The target is a STAS domain-containing protein from Shimia: MNTENTSPQPDCIALPQQLDFAHCSELRLAIEASRGQPLALDAHHVEFLGGAGAELLLATRAEWDARGLAFELKQPSDEFLKGMERLGLPHDCLVERGNA

The starting binder is a nanobody, numbered sequentially along its chain: QVQLQESGGGLVQAGGSLRLSCAASGNLFNVVVMGWYRQAPGKERELVAGIRSGGSTNYADSVKGRFTISRDNAKNTVYLQMNSLKPEDTAVYYCAVVLIRRDSGIRLVAYWGQGTQVTVSS

Structure prediction before any mutation:
Amino acid sequence: MNTENTSPQPDCIALPQQLDFAHCSELRLAIEASRGQPLALDAHHVEFLGGAGAELLLATRAEWDARGLAFELKQPSDEFLKGMERLGLPHDCLVERGNA
Amino acid sequence: QVQLQESGGGLVQAGGSLRLSCAASGNLFNVVVMGWYRQAPGKERELVAGIRSGGSTNYADSVKGRFTISRDNAKNTVYLQMNSLKPEDTAVYYCAVVLIRRDSGIRLVAYWGQGTQVTVSS
């Protein structure tokens, strides 16, 4: 009996306050362990989004999209959104538009 | 303040089985994932299997159907049952845990075991 088929649940992972090169390695481990499952990331507490963090999140979204799995970035902080703008990234690269 | 101790490695013939154990001790609050990683000589470490706090499991494609991860919460122990072993499964196997720390803001912290050698001969 393959247990991975019985109860797929979105795994909600709290993003660290600092999303820069020095603070992403543990997040990468958690994302690796979530492959094959829907993924939710809580950006409520992010205080800084740097280039390395953005690259990891964009690559993750691309992988999940390619596999047809749900990817959601929840509750982006103002600092997260400002980081995206500073990096020249439209918000819809990572953040879902509101429900219509 | 989290310590991980792996056991169960060794030498086995191709087609054989091994069961790895990882006993965790210390302050295991806010676990995100526990898992098994491996590193063969000259290669980068790769995820083998993970189990999330909610019980969902994930496997590398190369081991899916042959390996099973499980957890005994009463013993704070995670297991990797490895069946139908192949020479390419030869590696040092590491247990890891990722936790959320909230004491000085939100951080993810990883702890690793020392590793256990698995050698599969043909």

All structures and binding effects described here come from computational prediction, and none has been measured.

## Design 1: position 53

Following the substitution of serine 53 to arginine in the binder's CDR2 loop, the complex is predicted to be about equally stable. Neither residue keeps a steady contact with the target, so the added charge apparently finds no partner. The starting binder remains the parent sequence, the best so far and the basis for the next design.

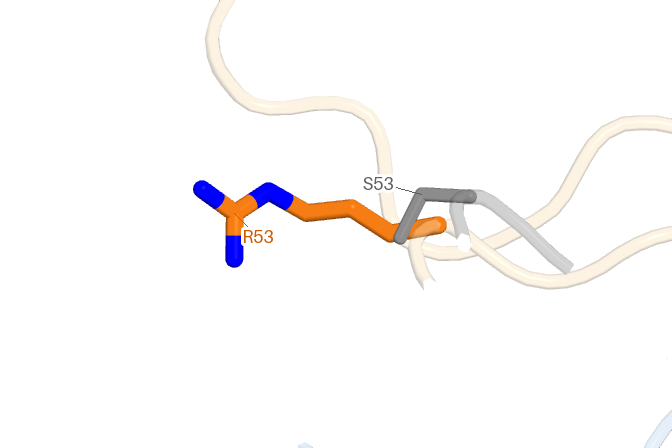
Serine 53 to arginine, with the old side chain gray and the new one orange; target residues, blue in the close-ups, are too distant to appear here. Here and below, any dashes link polar atoms that lie close in one sampled model; only those that persist from model to model count as bonds in the text.

## Design 2: position 33

Changing valine 33 to tyrosine in CDR1 greatly weakens predicted binding. Val33 rests against Ala30 and Ala33 on a target helix, whereas the variant cannot be placed on the target with confidence. Alanines allow a partner to approach closely, and a phenol ring probably needs more room than this spot offers. Valine stays.

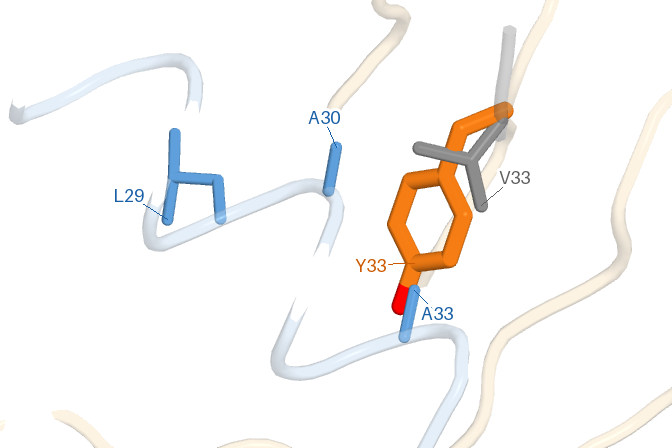
Valine 33 to tyrosine, superimposed on the parent pose beside target Leu29, Ala30 and Ala33.

## Design 3: positions 32 and 52

As a result of changing valine 32 to leucine in CDR1 and arginine 52 to threonine in CDR2, much predicted affinity is lost. In the parent sequence, Val32 touches target Ile13, while Arg52 lies against target Asp11 and Ser34 and forms a salt bridge with the aspartate. No reliable binding mode emerges for the variant. Threonine cannot replace the ion pair, but the larger leucine may contribute too, and neither is kept.

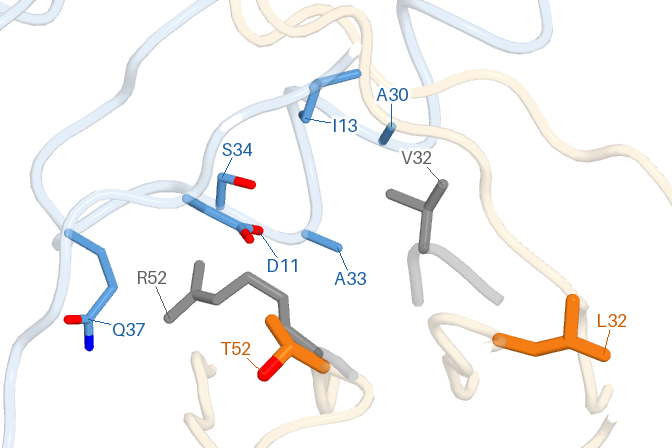
Valine 32 to leucine and arginine 52 to threonine, overlaid on the parent pose near target Asp11, Ile13 and Ser34.

## Design 4: position 52

Following the substitution of arginine 52 to asparagine alone, the modelled complex is far less stable. Its geometry becomes uncertain, so no new contacts can be assigned. Asparagine is polar but short and neutral, which suggests that pairing with target Asp11 depends on arginine's reach, its charge or both. Arg52 is retained.

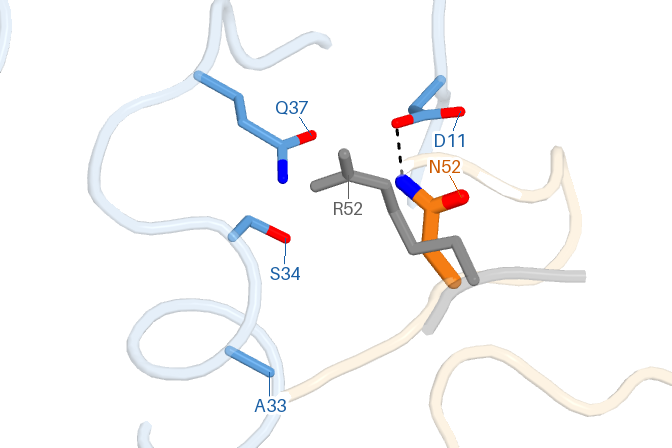
Arginine 52 to asparagine, with target Asp11, Ala33, Ser34 and Gln37.

## Design 5: position 108

The predicted effect of changing leucine 108 to phenylalanine in CDR3 is to weaken binding sharply. Leu108 fits against Glu26 and Leu27 of the target helix, while the variant finds no convincing placement. Both side chains are hydrophobic, so the difficulty probably lies in the ring's size and flat shape. The parent sequence stands.

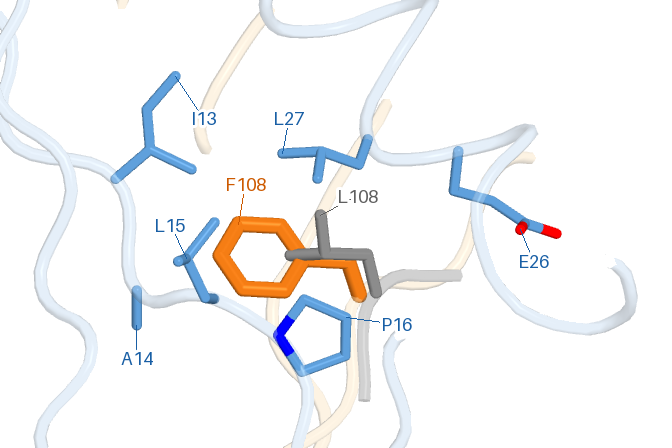
Leucine 108 to phenylalanine, superimposed on the parent pose near target Pro16, Glu26 and Leu27.

## Design 6: positions 33 and 108

With valine 33 changed to serine and leucine 108 to alanine, a large share of computed affinity is lost. The original residues cover the target helix at Ala30 and Ala33 and at Glu26 and Leu27, respectively, and the variant has no well-defined bound arrangement. Shrinking both plausibly removes too much nonpolar surface, although their separate costs are unknown. The design is dropped.

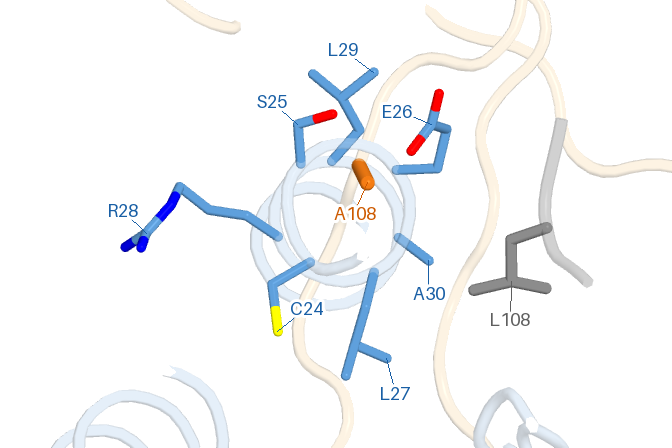
Leucine 108 to alanine, overlaid on the parent pose beside target Glu26, Leu27 and their neighbours.

## Design 7: positions 52 and 59

Following two CDR2 substitutions, arginine 52 to proline and tyrosine 59 to arginine, the complex is predicted to be much less stable. Tyr59 has no persistent target contact to lose, but Arg52 supplies the salt bridge to target Asp11. Proline removes that charge and may distort the backbone. The variant yields no trustworthy structure and does not separate the two effects, and both substitutions are discarded.

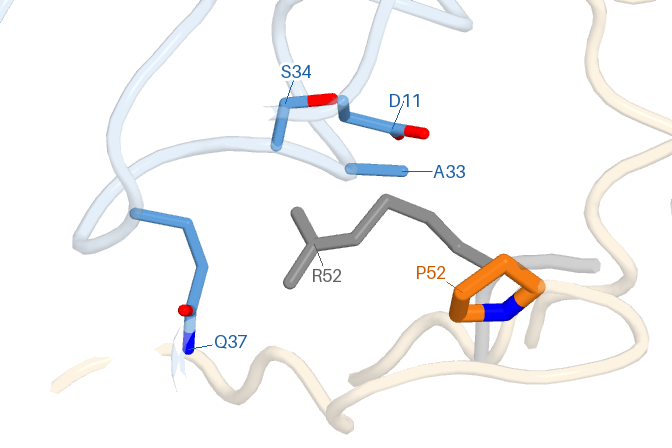
Arginine 52 to proline, laid over the parent pose with target Asp11, Ala33, Ser34 and Gln37.

## Design 8: position 105

Changing glycine 105 to arginine in CDR3 strengthens predicted binding. Glycine only grazes target Gln17, whereas arginine lies against this loop residue. No salt bridge appears, so the benefit more likely comes from added contact surface than from charge pairing. It comes despite the loss of a hydrogen bond from binder Tyr37 to the backbone of target Leu29. This design becomes the parent sequence.

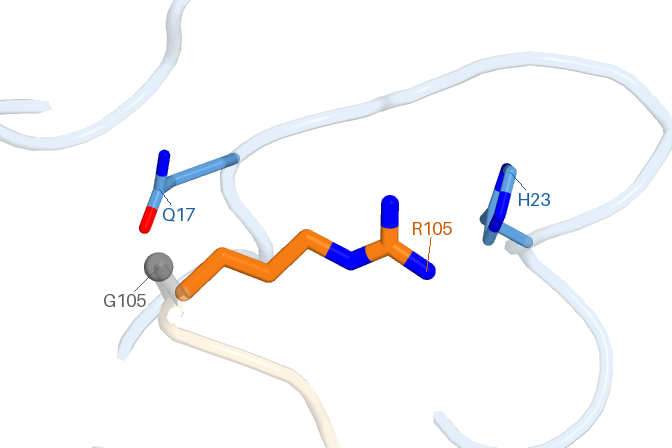
Glycine 105 to arginine, with target Gln17 and His23.

## Design 9: position 56

As a result of changing serine 56 to glycine in CDR2, predicted affinity is gained. Locally, contact decreases: serine sits against target Gln37, which glycine hardly reaches. Elsewhere, binder Ile100 now meets target Ala14, and binder Leu108 meets target Pro16. Glycine's backbone freedom may let the nanobody settle in a way that benefits CDR3. Gly56 joins Arg105 in the parent sequence.

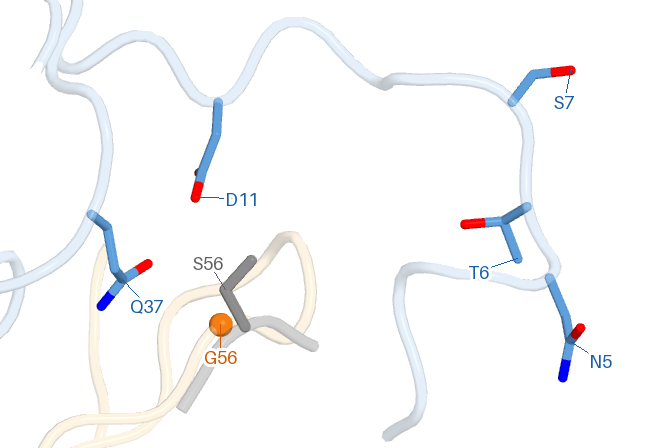
Serine 56 to glycine, with target Asn5, Thr6, Ser7, Asp11 and Gln37.

## Design 10: positions 58 and 108

Following the substitutions asparagine 58 to aspartate and leucine 108 to methionine, the modelled complex is far less stable. In CDR2, Asn58 hydrogen-bonds to the backbone of target Glu32 and touches target Ala33 and Arg35; Leu108 contacts target Pro16 and Glu26. The variant's placement is unresolved. Aspartate lacks the amide donor and would bring negative charge near a glutamate, while flexible methionine may fit less snugly. Either could be responsible, and neither is adopted.

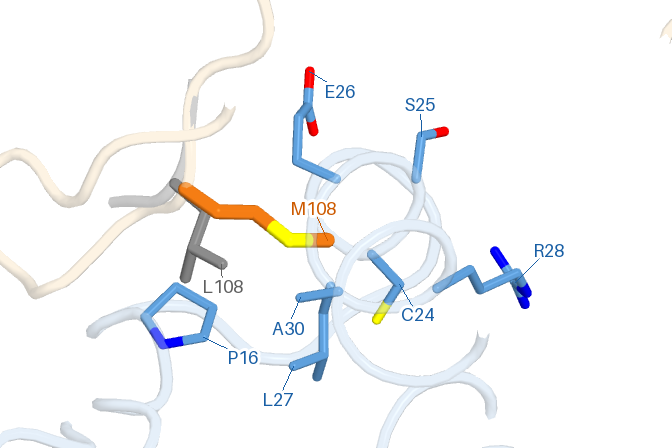
Leucine 108 to methionine, superimposed on the parent pose near target Pro16, Glu26 and Leu27.

## Design 11: positions 33 and 108

Changing valine 33 to phenylalanine together with leucine 108 to lysine is expected to weaken binding severely. The parent's contacts, Val33 with target Ala30 and Ala33 and Leu108 with target Pro16 and Glu26, give way to an uncertain interface. The ring may crowd the helix, and lysine may be costly to bury even beside a glutamate, but these effects cannot be disentangled. The parent sequence is unchanged.

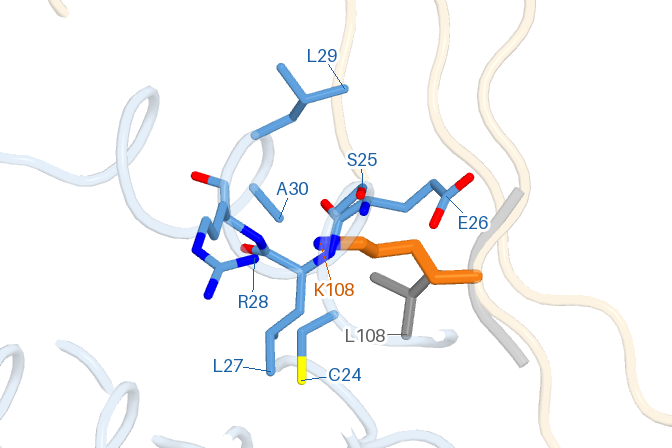
Leucine 108 to lysine, overlaid on the parent pose beside target Glu26, Leu27 and their neighbours.

## Design 12: position 108

As a result of changing leucine 108 to tyrosine, much predicted affinity is lost. Tyrosine keeps the contacts with target Pro16 and Glu26, adds Leu27 and Ala30, and hydrogen-bonds to the backbone of target Ala14. Binder Asp61 also gains a salt bridge with target Arg67.

However, binder Val32 and Ile100 part from target Ile13 and Ala14, and binder Arg52 loses a hydrogen bond to the backbone of target Asp11. The larger ring seems to win its local contacts by shifting the binder away from the target strand. Leucine stays.

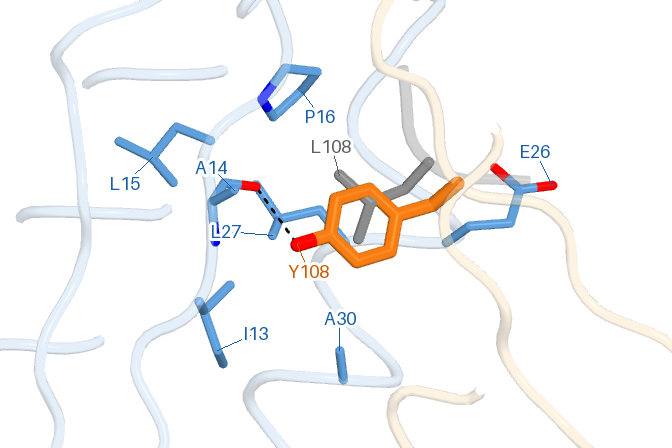
Leucine 108 to tyrosine, with target Ala14, Pro16, Glu26, Leu27 and Ala30.

## Design 13: positions 100 and 106

Following two CDR3 substitutions, isoleucine 100 to leucine and isoleucine 106 to valine, the complex is predicted to be more stable. Leu100 touches target Ala14 as before. Val106 preserves the packing against target Gln17 and His45, along with the hydrogen bonds from its own backbone to that glutamine. These unchanged contacts do not explain the gain, and neither substitution can be credited alone. Both enter the parent sequence.

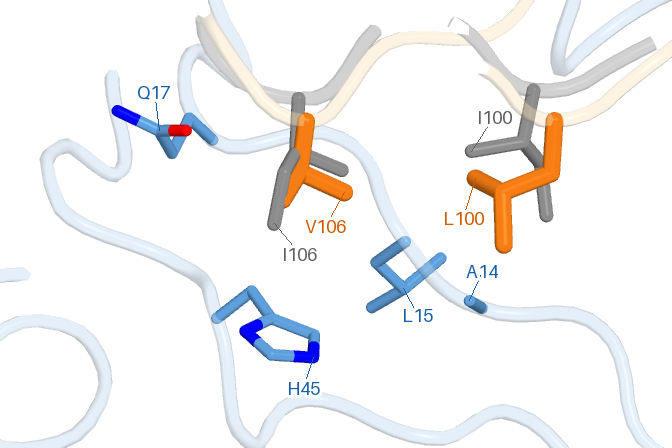
Isoleucine 100 to leucine and isoleucine 106 to valine, with target Ala14, Leu15, Gln17 and His45.

## Design 14: position 108

The computed effect of changing leucine 108 to isoleucine is to weaken binding greatly. Leucine here contacts target Glu26 and Leu27; isoleucine touches both and Pro16 as well, but binder Arg105 loses its hold on target Gln17. Moving the side-chain branch next to the backbone may alter how CDR3 sits, although the contacts scarcely account for so large a penalty. Leu108 is retained.

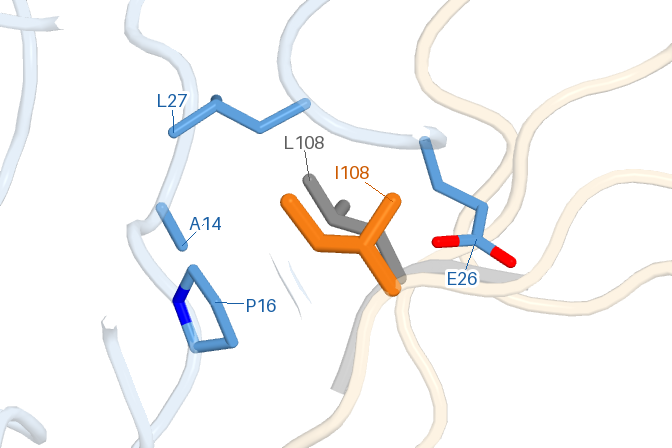
Leucine 108 to isoleucine, with target Ala14, Pro16, Glu26 and Leu27.

## Design 15: position 102

With arginine 102 changed to tryptophan in CDR3, predicted affinity is lost. Arginine hydrogen-bonds to His45 in a target loop, whereas tryptophan simply leans against it. The bulky indole appears less suited to this site than a flexible, positively charged side chain. The substitution is set aside.

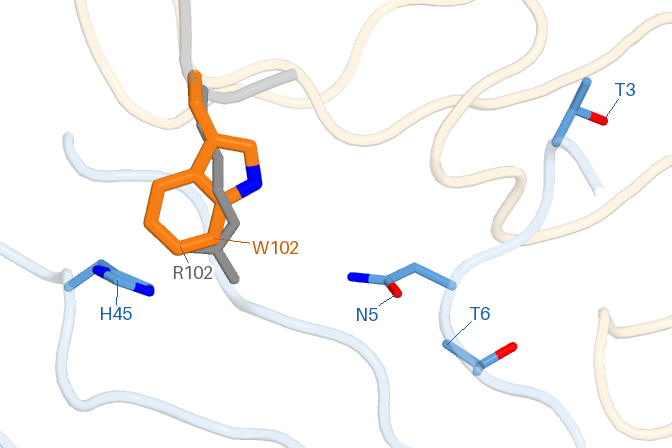
Arginine 102 to tryptophan, with target Thr3, Asn5, Thr6 and His45.

## Design 16: positions 54 and 100

Following the substitutions glycine 54 to alanine in CDR2 and leucine 100 to proline in CDR3, the modelled complex is much less stable. Gly54 brushes target Asp11 and Leu100 covers target Ala14, but the variant has no dependable bound structure. Both substitutions restrict the backbone, and proline also removes an amide hydrogen, so either loop could be distorted. Neither is carried forward.

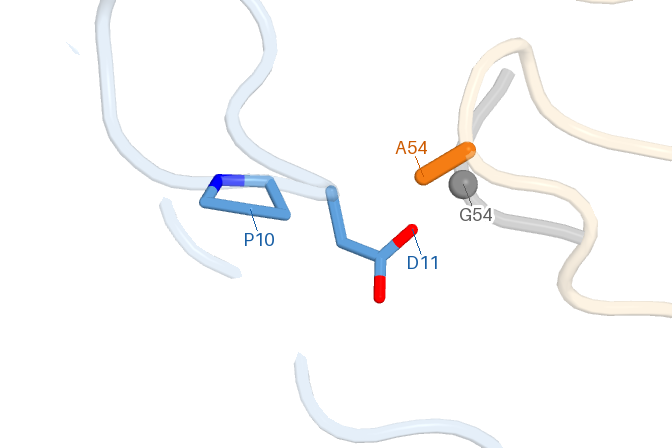
Glycine 54 to alanine, with target Pro10 and Asp11.

## Design 17: position 98

Changing valine 98 to alanine in CDR3 sharply weakens predicted binding. Valine meets Leu29 on the target helix, while alanine makes no lasting target contact. Binder Arg105 also separates from target Gln17. The missing methyl groups probably leave a gap in the hydrophobic cluster around the target leucine. Valine stays.

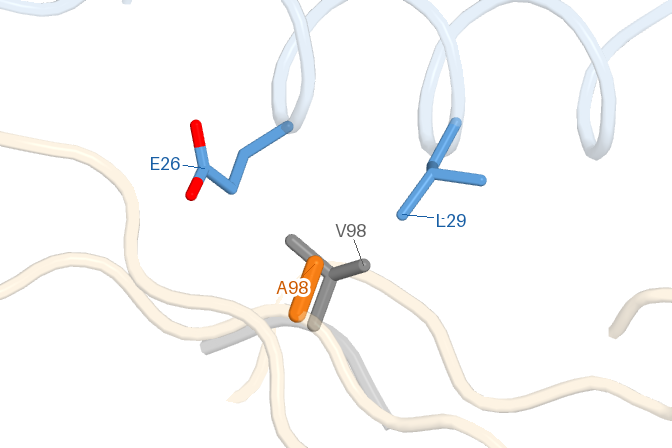
Valine 98 to alanine, with target Glu26 and Leu29.

## Design 18: position 52

As a result of changing arginine 52 to glutamate, a great deal of predicted affinity is lost. In the parent sequence, Arg52 combines its salt bridge to target Asp11 with hydrogen bonds to the target backbone at Asp11 and Pro38. The variant cannot be positioned reliably. Glutamate can supply none of these interactions and would probably repel the aspartate. Arg52 is kept.

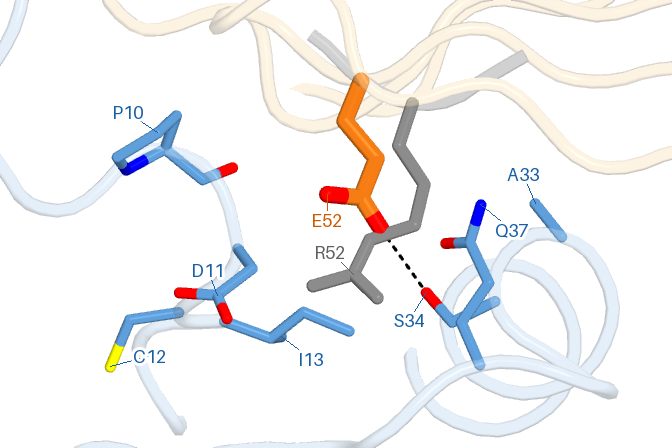
Arginine 52 to glutamate, with target Asp11, Ser34, Gln37 and nearby residues.

## Design 19: position 102

Following the substitution of arginine 102 to lysine, the complex is predicted to be about as stable as before. Lysine only skims target His45 and does not reproduce arginine's hydrogen bond. That bond therefore seems dispensable, and tryptophan's penalty more likely reflects its bulk or lack of charge. The parent sequence stands.

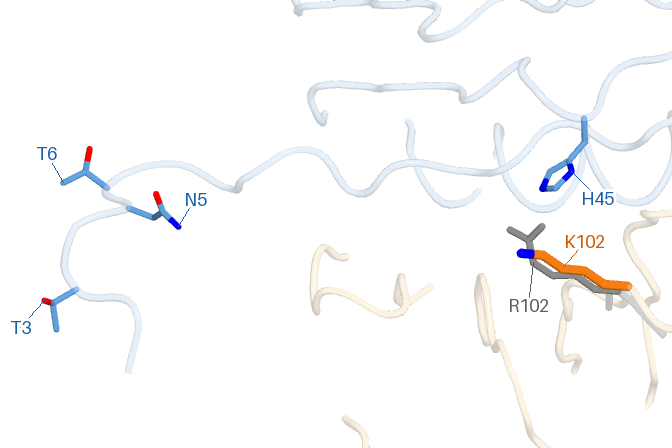
Arginine 102 to lysine, with target Thr3, Asn5, Thr6 and His45.

## What the target favors

The best design overall is design 13: QVQLQESGGGLVQAGGSLRLSCAASGNLFNVVVMGWYRQAPGKERELVAGIRSGGGTNYADSVKGRFTISRDNAKNTVYLQMNSLKPEDTAVYYCAVVLLRRDSRVRLVAYWGQGTQVTVSS

It carries glycine 105 to arginine, serine 56 to glycine, isoleucine 100 to leucine and isoleucine 106 to valine. Its interface is modelled with confidence, and it is predicted to bind far better than the starting nanobody.

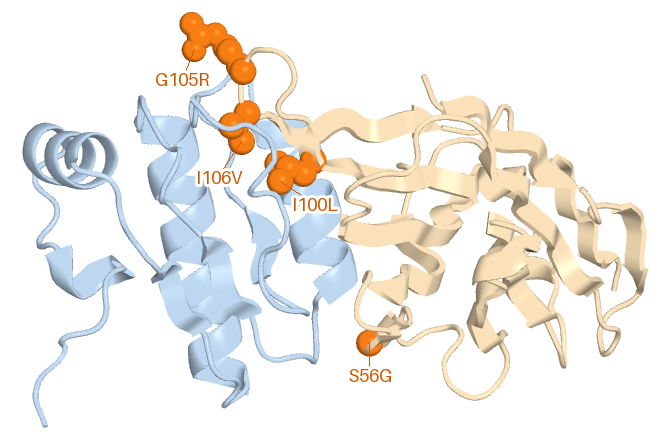
The final complex, with the target pale blue, the binder pale orange and side chains that differ from the start as orange spheres.

The predictions favor closely fitted aliphatic side chains along the target helix: binder Val33 against Ala30 and Ala33, binder Val98 against Leu29, and binder Leu108 against Glu26 and Leu27. Framework Tyr37 and Trp112 also contact target Leu29, though neither is varied. In CDR2, arginine is preferred at position 52, where it pairs with target Asp11, and glycine is preferred to serine at 56. Binder Asn58 bonds to the target backbone, but its importance is not tested alone.

Gains appear mostly in CDR3, with Arg105 against target Gln17 and the binder pair Leu100 and Val106 over target Ala14, Gln17 and His45. Binder position 102 accepts arginine or lysine, and position 53 serine or arginine.

The predictions disfavor tyrosine at binder position 33, alanine at 98, tryptophan at 102, aromatic rings or even isoleucine at 108, and every tested replacement of Arg52. Extra local contacts are no assurance of stronger predicted binding when they come at the expense of the rest of the interface.